Researcher: The target is a trypsin/subtilisin inhibitor-like protein from Macadamia integrifolia: MEPFPNCTSCTCAKEACADHFPAGTKVKWPELLGVKGKEAVQVIKKENELVTPWLIAKHDIFLHYVCCDRVFVIVDSENRDPEALVCAIPRVG

The starting binder is an antibody Fv: VH: QVQLQQSGPGLVKPSQTLSLTCAISGDSITKEETEWNWIRQSPSRGLEWLGRILVADGGQNDYALSVKSRITINPDTSKNQFSLQLNSVTPEDTAVYYCARVSIEDSQLFVIWGQGTLVTVSS VL: DIQMTQSPSSLSASVGDRVTITCRASQTVVAYLAWYQQKPGKAPKLLIYAADRLASGVPSRFSGSGSGTDFTLTISSLQPEDFATYYCQQDFDDSTFGQGTKVEIK

Predicted structure:
């Protein structure tokens, strides 16, 4: 029985992220909705050192890769303006 | 030009496995920034996404919750095609089945559909 | 799953009319919303992606707007080839489609 591979890239299966971290590790930030993008990025970096927050615009298009070391911080802007407000709950994936 | 050609039987008996194949021409199944999808359409359920695969970088599958226990989507890189297997079918699985390629090129989204295959599940 | 509700389910219009179709999501899909056109016996065709971006080769009379939960497809001057069924699709999570809006000749 092969263990599920560690997710070190954007090729992990969707459910793999649920067990990727030690118990109690924060993976979702509902409280950051409506916070400035740059502030949200700093909170995420501080609260989970195992992930990289990525500031992106709401109209940016991405395929459905799931990455357990990534958090998209989606802001309400036509570009990736760090002063724009977070418009979706940031979470690992 | 990229084209998707579907094949497979149009009649399947209840409790059997529905199997379809989507052959790709004009592109490689391993192309980066590309998802390979199955979607079905019926009068009662409308358009229903079933699942996708991303083949680049070791592969990744994503299946709709409603069919997750019964579905498998596999690439066949040597034949440049991908397949749908749906186990334990019932008449509710009667639909037109489509494969579709979704890709991102130069920050633009492109979607190409196969021709569709009517699959009837009937005793 | 995120439910997508289209309105109206059907409408009648004449060539040259401005047509507006709406789509509401049960929860935010940000801007991950596409519009498709489908004619009988054919696969759907992408018109709009990312809520307001025109797909390659699609006439400029088609436009999309909205973000979050409320979205609109507009055809500024209906042409004979535009009589079809239109579907919205969210792709923020497991993809789901609206039930369709049939646009018919008046």
């Amino acid at each position: 029985m092969e263990p599920f591979p560690n997710c070190t890239s954007c090729t992990c299966a969707k459910e793999a992220c649920a067990d990727h971290f030690p118990a109690g590790t924060k993976v979702k930030w509902p409280e950051l909705l409506g916070v400035k993008g740059k502030e949200a990025v700093q909170v995420i970096k501080k609260e989970n050192e195992l992930v990289t927050p990525w500031l992106i615009a709401k109209h940016d298009i991405f395929l459905h890769y799931v990455c357990c070391d990534r958090v998209f911080v989606i802001v309400d802007s036509e570009n990736r303006d760090p002063e724009a407000l977070v418009c979706a709950i940031p979470r690992v994936g | 030009q990229v084209q998707l050609q579907q094949s497979g039987p149009g009649l399947v008996k209840p409790s059997q496995t529905l199997s379809l194949t989507c052959a790709i021409s004009g592109d490689s199944i391993t192309k980066e920034e590309t998802e390979w999808n199955w979607i079905r359409q019926s009068p009662s359920r409308g358009l229903e996404w079933l699942g996708r695969i991303l083949v680049a970088d070791g592969g990744q599958n994503d299946y709709a919750l409603s069919v997750k226990s019964r579905i498998t989507i596999n690439p066949d890189t040597s034949k440049n095609q991908f397949s749908l297997q749906l186990n334990s079918v019932t008449p509710e699985d009667t639909a037109v089945y489509y494969c579709a390629r979704v890709s991102i090129e130069d920050s633009q989204l492109f979607v190409i559909w196969g021709q569709g295959t009517l699959v009837t599940v009937s005793s | 799953d995120i439910q997508m509700t289209q309105s109206p389910s059907s409408l009648s219009a004449s060539v040259g009319d401005r047509v507006t179709i709406t789509c509401r999501a049960s929860q935010t899909v940000v801007a991950y919303l596409a519009w498709y056109q489908q004619k009988p016996g054919k696969a759907p065709k992408l018109l709009i992606y990312a809520a307001d971006r025109l797909a390659s080769g699609v006439p400029s009379r088609f436009s999309g707007s909205g973000s979050g939960t409320d979205f609109t497809l507009t055809i500024s001057s209906l042409q004979p080839e535009d009589f079809a069924t239109y579907y919205c699709q969210q792709d923020f999570d497991d993809s789901t489609f609206g039930q369709g809006t049939k646009v018919e000749i008046k």

Where do they meet?

Modeller: Mainly along the target loop from Lys58 to Tyr65. Antibody residues carry H: or L: for the heavy or light chain, and target residues have no prefix. Numbering is sequential along each chain. All structures and binding effects here are computed, not measured.

H:Ile104 rests against the hydrophobic stretch Ile61, Phe62 and Leu63, and H:Leu54 against Leu63 and Tyr65. H:Glu35 and L:Asp91 hydrogen-bond to His64. The light chain also covers Lys58, His59 and Ile61, while salt bridges reach Lys14 and Glu15.

Researcher: Is a candidate with H:Asp57 to Glu, H:Phe110 to Tyr and L:Ala50 to Val favourable for binding?

Modeller: It is predicted to be neutral, so the starting design remains the running best. The larger valine sits more firmly against His59 and Ile61, but H:Glu57 only grazes Thr11 and Tyr65, and H:110 has no stable target contact with either side chain.

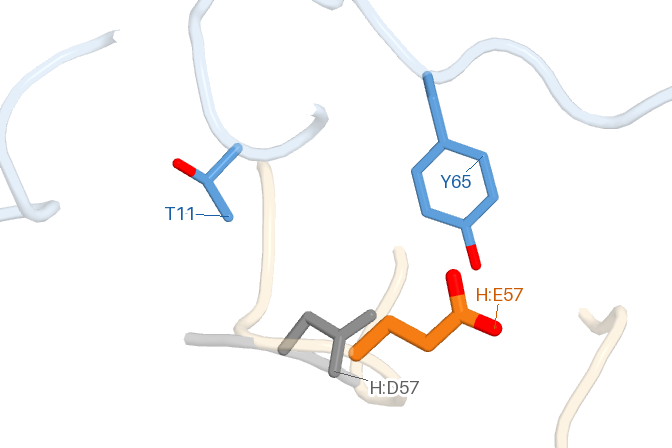
H:Asp57 to Glu is shown near Thr11 and Tyr65, with the old side chain gray, the new one orange and target residues blue. Here and below, any dashes link polar atoms that lie close in one sampled model; the text follows the consensus of the predictions, so the two can differ.

Researcher: H:Leu54 to Asn, H:Ile104 to Leu and L:Tyr32 to Gly: gain, loss or wash?

Modeller: A large predicted loss. No reliable bound arrangement emerges, so the new contacts are unknown. The two original heavy-chain residues cover Ile61, Phe62, Leu63 and Tyr65, so disturbed hydrophobic packing is a plausible cause.

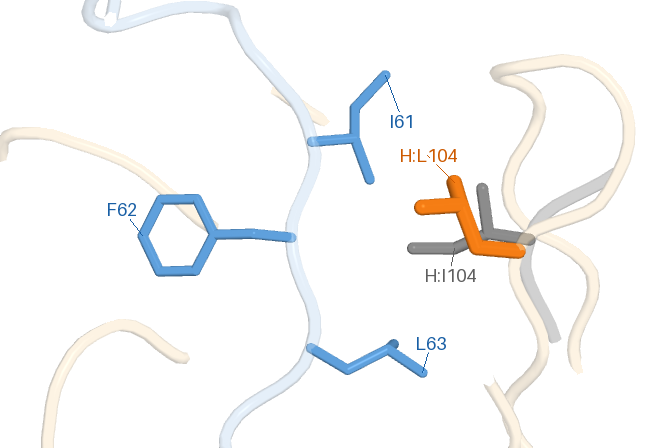
H:Ile104 to Leu is shown with target Ile61, Phe62 and Leu63.

Researcher: With H:Leu54 to Tyr, H:Ser107 to Asn and L:Ala50 to Val, is binding increased, decreased or unchanged?

Modeller: Increased, in the prediction, and all three substitutions enter the running best. H:Tyr54 keeps leucine's contacts, adds His64, and hydrogen-bonds to the backbone of His64 and Tyr65. A ring tipped with a hydroxyl seems to suit a loop offering both bulky side chains and accessible backbone. L:Val50 settles against His59, while H:107 still only brushes Ile61. The individual contributions aren't isolated.

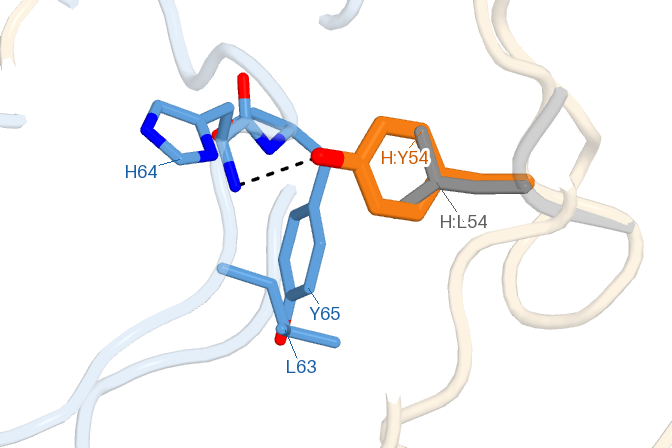
H:Leu54 to Tyr is shown with target Leu63, His64 and Tyr65.

Researcher: Do H:Gln60 to Leu, H:Asn61 to Ser and L:Asp91 to Ala weaken or strengthen the association?

Modeller: They are predicted to weaken it greatly, leaving no dependable pose. H:Gln60 lies against Tyr65 and Val66 and hydrogen-bonds to the Val66 backbone, which a leucine side chain cannot do. L:Asp91 contacts His64, whereas H:Asn61 has no steady partner. Losing either contacting side chain could be responsible.

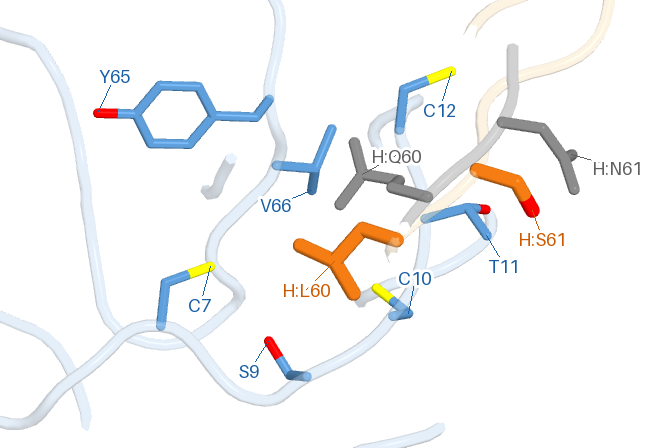
H:Gln60 to Leu and H:Asn61 to Ser are shown with target residues including Cys10, Tyr65 and Val66.

Researcher: Would H:Asp57 to Leu, L:Val50 to Thr and L:Asp91 to Tyr be favourable?

Modeller: No, the prediction is strongly unfavourable, and the pose is too uncertain to read. H:Asp57 has little contact to lose. Threonine adds polarity where valine meets His59, and tyrosine may be too bulky for aspartate's place beside His64.

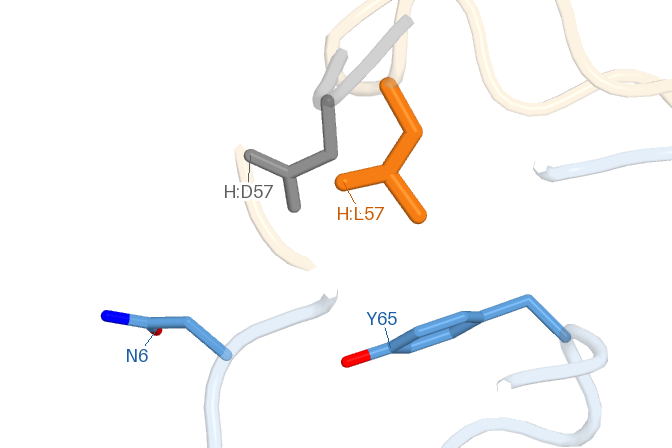
H:Asp57 to Leu is shown with target Asn6 and Tyr65.

Researcher: Gain, loss or wash for H:Tyr54 to Arg, L:Val30 to Ile and L:Tyr49 to Leu?

Modeller: A large computed loss. Arginine keeps the bond to the His64 backbone but gives up the Leu63 contact and the Tyr65 backbone bond. H:Gln60 also loses its packing against Tyr65 and Val66, suggesting that a flexible chain supports this patch less well than the ring. L:30 moves from Lys58 to Ile74 and Ala88, while L:Leu49 retains Ile61.

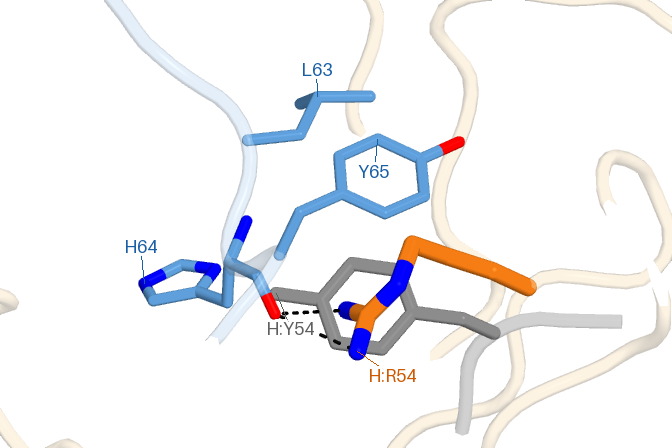
H:Tyr54 to Arg is shown with target Leu63, His64 and Tyr65.

Researcher: How would you classify binding after H:Tyr54 to Lys, H:Asn107 to Ile and L:Asp91 to Glu?

Modeller: Sharply decreased, by prediction, with no trustworthy pose. Two of His64's partners change together. Lysine lacks tyrosine's ring and hydroxyl, and glutamate, though it keeps aspartate's charge, may be too long.

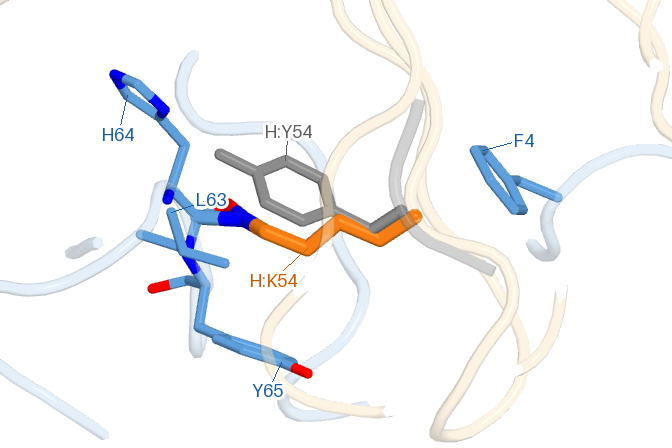
H:Tyr54 to Lys is shown with target Phe4, Leu63, His64 and Tyr65.

Researcher: Does pairing H:Arg52 to Ser with H:Ile104 to Arg weaken or strengthen the association?

Modeller: It is expected to do neither, so the running best stands. Serine drops the His64 contacts, and H:Tyr54 loses its hold on Leu63 and His64. H:Arg104 trades Phe62 for Phe4, keeps Ile61 and Leu63, and bonds to the Ile61 backbone, while H:Glu33 picks up Tyr65. These gains and losses may cancel.

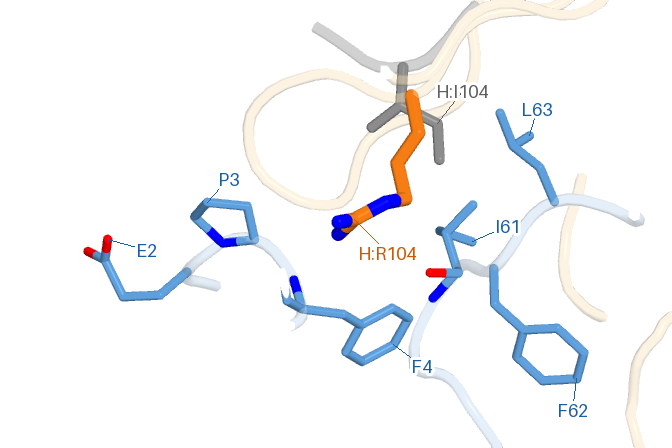
H:Ile104 to Arg is shown with target residues including Phe4, Ile61, Phe62 and Leu63.

Researcher: Are H:Asp57 to Glu and L:Arg53 to Trp a favourable pair?

Modeller: Yes, they are predicted to be favourable, and both join the running best. Two glancing contacts become close ones: the longer glutamate reaches Tyr65, and tryptophan's broad ring lies against His59 and Ile61. H:Glu33 gains a hydrogen bond to Tyr65, and H:Asn107 one to the Ile61 backbone. Together these apparently outweigh losses that include two bonds to His64.

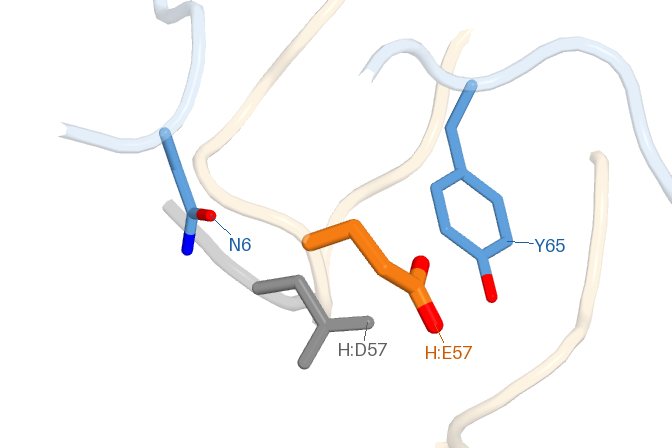
H:Asp57 to Glu is shown with target Asn6 and Tyr65.

Researcher: H:Asn61 to Glu, L:Tyr32 to Met and L:Phe92 to Arg: gain, loss or wash?

Modeller: A modelled loss. Methionine keeps Phe62 but loses Ile74. At L:92, a ring resting on Ala88 gives way to a positive charge near the target's Arg91, which probably repels it. H:61 still has no steady contact, and H:Glu33 lets go of Tyr65.

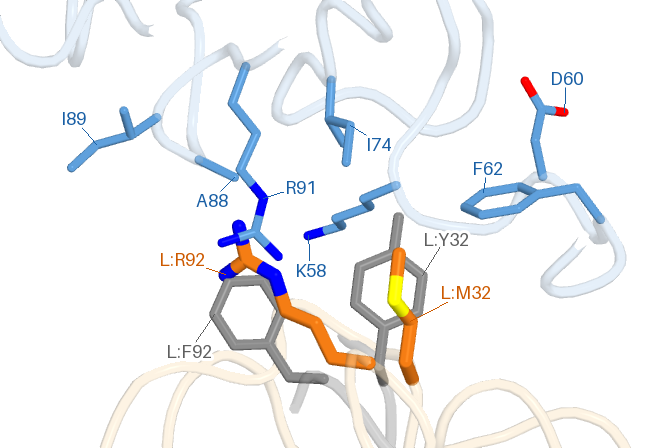
L:Tyr32 to Met and L:Phe92 to Arg are shown with target residues including Phe62, Ile74, Ala88 and Arg91.

Researcher: Do H:Asn107 to Leu and L:Tyr32 to Phe leave binding increased, decreased or unchanged?

Modeller: Predicted binding is decreased. Phenylalanine preserves the contacts with Phe62 and Ile74, but leucine touches Met1 in place of asparagine's bond to the Ile61 backbone. H:Leu109 and L:Trp53 also lose Ile61, so poorer coverage of that residue may explain the drop.

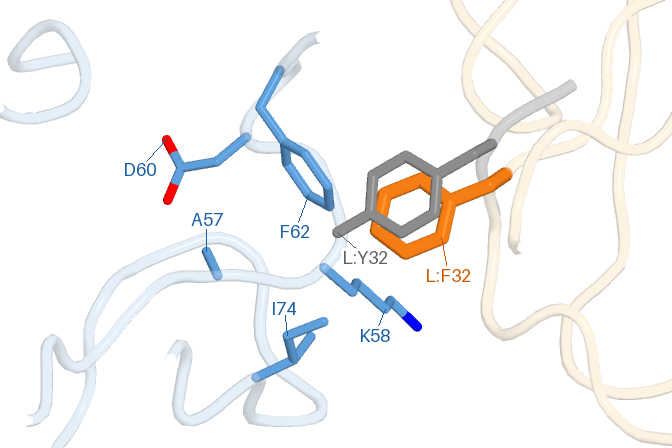
L:Tyr32 to Phe is shown with target residues including Phe62 and Ile74.

Researcher: Is the association stronger or weaker with H:Glu57 to Thr, H:Gly59 to Phe and H:Asn107 to Ser?

Modeller: Weaker, as modelled. Threonine still meets Tyr65, and the added phenylalanine finds no stable partner. Serine loses the Ile61 backbone bond, perhaps because it is too short. H:Glu33 also parts from Tyr65, and H:Leu109 from Ile61.

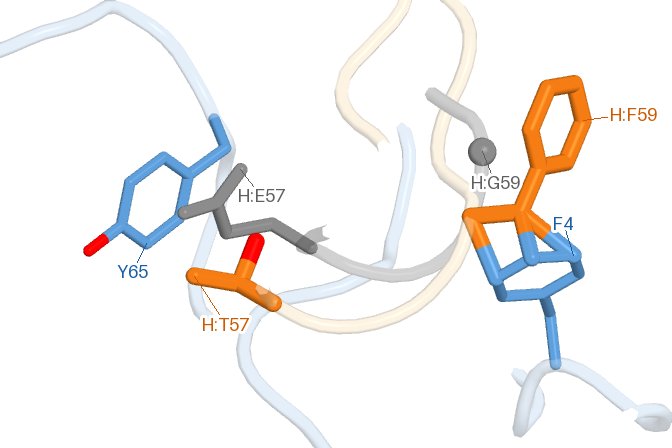
H:Glu57 to Thr and H:Gly59 to Phe are shown with target Phe4 and Tyr65.

Researcher: Is it favourable to combine H:Phe110 to Tyr, L:Tyr32 to Glu and L:Asp52 to Asn?

Modeller: Yes, the prediction is favourable, and this candidate becomes the running best. L:Glu32 exchanges packing against Phe62 and Ile74 for a hydrogen bond to His64, whose ring can donate to a carboxylate. L:Asn52 gives up a bond to His59, and H:Tyr110 makes no steady contact. L:Val30 and L:Ser67 engage Lys58, although the backbone bonds from H:Tyr54 to Tyr65 and H:Asn107 to Ile61 disappear. The new His64 and Lys58 contacts may drive the gain, but no single substitution can take the credit.

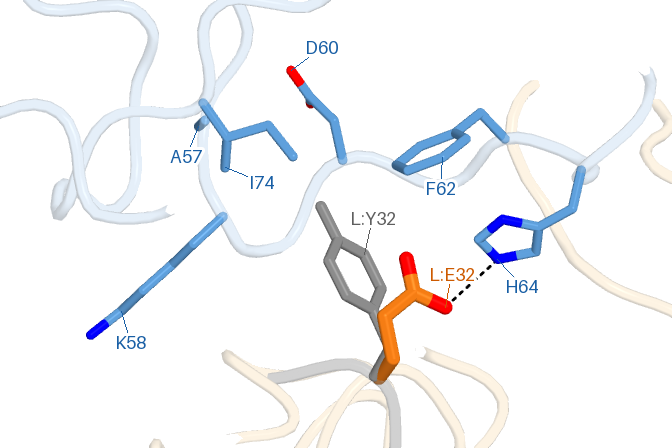
L:Tyr32 to Glu is shown with target residues including Lys58, Phe62, His64 and Ile74.

Researcher: What about H:Arg52 to Ser, H:Tyr54 to Gly and H:Leu109 to Gln: gain, loss or wash?

Modeller: A heavy predicted loss. H:Arg52 and H:Leu109 only skim the target beforehand, so removing the tyrosine is the likeliest cause. Its contacts from Leu63 to Tyr65 shrink to a faint touch on Tyr65, which H:Glu33 and H:Glu57 also release. New bonds from H:Thr34 and H:Glu35 don't appear to compensate.

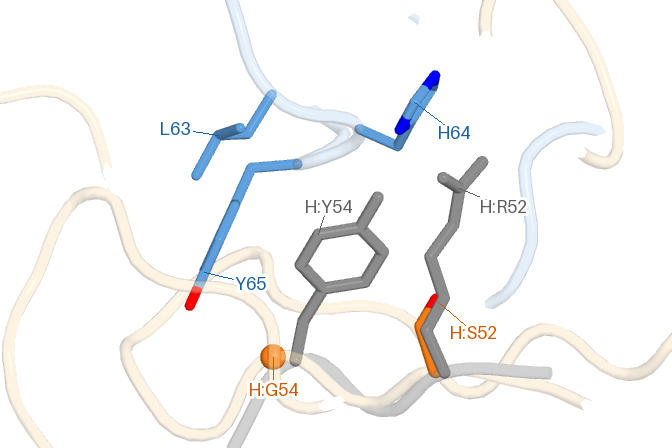
H:Tyr54 to Gly and H:Arg52 to Ser are shown with target Leu63, His64 and Tyr65.

Researcher: Classify the effect on binding of H:Arg52 to Gly, H:Tyr54 to Gln and H:Leu109 to Ser.

Modeller: Greatly decreased in the prediction, with no settled pose to inspect. Glutamine can form hydrogen bonds but probably cannot replace the ring's broad contact. Shrinking the other two side chains may also loosen the antibody's loops.

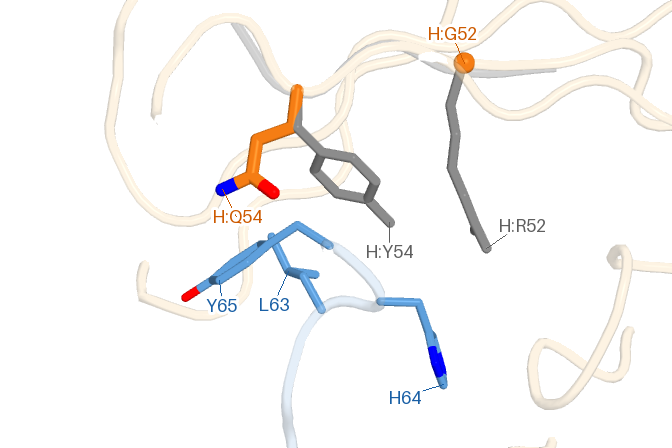
H:Tyr54 to Gln and H:Arg52 to Gly are overlaid on the earlier design's pose beside target Leu63, His64 and Tyr65.

Researcher: Do H:Tyr54 to His, H:Ile104 to Asn and L:Val30 to Ala strengthen or weaken the association?

Modeller: They are expected to weaken it markedly. Histidine keeps the His64 backbone bond but misses Leu63. Asparagine bonds to the Ile61 backbone but loses Phe62, and alanine meets Cys87 instead of Lys58. L:Glu32 also loses its bond to His64. The three smaller side chains seem to cover the loop less completely.

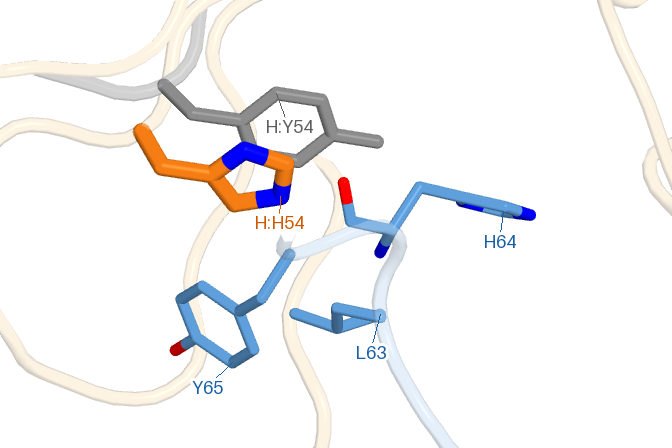
H:Tyr54 to His is shown with target Leu63, His64 and Tyr65.

Researcher: Would H:Tyr54 to Phe, H:Ile104 to Trp and L:Glu32 to Leu favour binding?

Modeller: No, they are predicted to be highly unfavourable, and the pose shifts. Phenylalanine, lacking the hydroxyl, loses the His64 backbone bond and also the Leu63 contact. Leucine touches Phe62 instead of bonding to His64. Tryptophan keeps only Ile61 of isoleucine's partners, perhaps because it fits the stretch poorly.

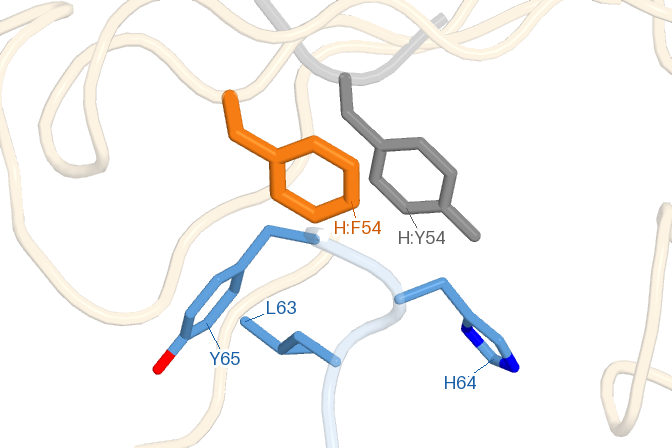
H:Tyr54 to Phe is shown with target Leu63, His64 and Tyr65.

Researcher: Which design is best overall?

Modeller: The one carrying H:Leu54 to Tyr, H:Asp57 to Glu, H:Ser107 to Asn, H:Phe110 to Tyr, L:Tyr32 to Glu, L:Ala50 to Val, L:Asp52 to Asn and L:Arg53 to Trp. Its predicted binding is far better than the starting design's, with moderate confidence in the interface.

Its sequence is: VH: QVQLQQSGPGLVKPSQTLSLTCAISGDSITKEETEWNWIRQSPSRGLEWLGRIYVAEGGQNDYALSVKSRITINPDTSKNQFSLQLNSVTPEDTAVYYCARVSIEDNQLYVIWGQGTLVTVSS VL: DIQMTQSPSSLSASVGDRVTITCRASQTVVAELAWYQQKPGKAPKLLIYVANWLASGVPSRFSGSGSGTDFTLTISSLQPEDFATYYCQQDFDDSTFGQGTKVEIK

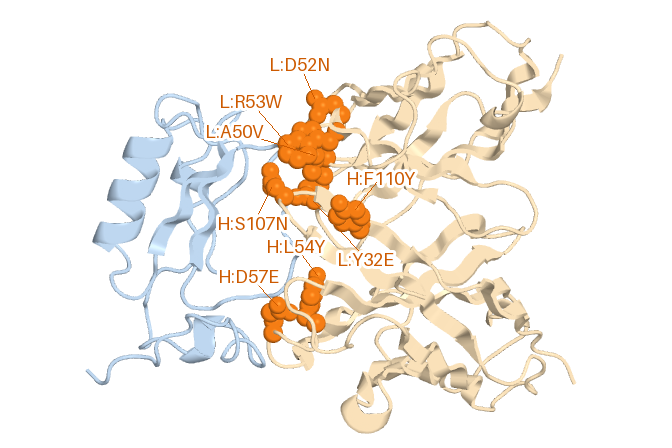
The final complex shows the target in pale blue and the binder in pale orange, with side chains that differ from the start as orange spheres.

Researcher: What does this target want from a binder?

Modeller: The predictions favour close packing along Lys58 to Val66, combined with hydrogen bonds around His64 and Tyr65. Tyrosine at H:54 supplies both, and every candidate replacing it fares far worse, though always alongside other substitutions. Glutamates at H:33 and H:57 and glutamine at H:60 surround Tyr65, while L:Glu32 and the backbone of L:Asp91 bond to His64.

For Ile61 to Leu63, the predictions favour isoleucine at H:104, although arginine is tolerated in one pairing. Nonpolar surfaces from L:Val30, L:Ala31, L:Tyr49 and L:Val50 cover Lys58, His59 and Ile61, and L:Phe92 covers Ala88. L:Trp53 and H:Asn107 arrive in improved candidates, but neither is a main contact in the final model.

The predictions argue against replacing H:Tyr54 or L:Asp91, even conservatively, and against placing a positive charge near the target's Arg91. Since every candidate combines substitutions, each of these preferences remains an inference.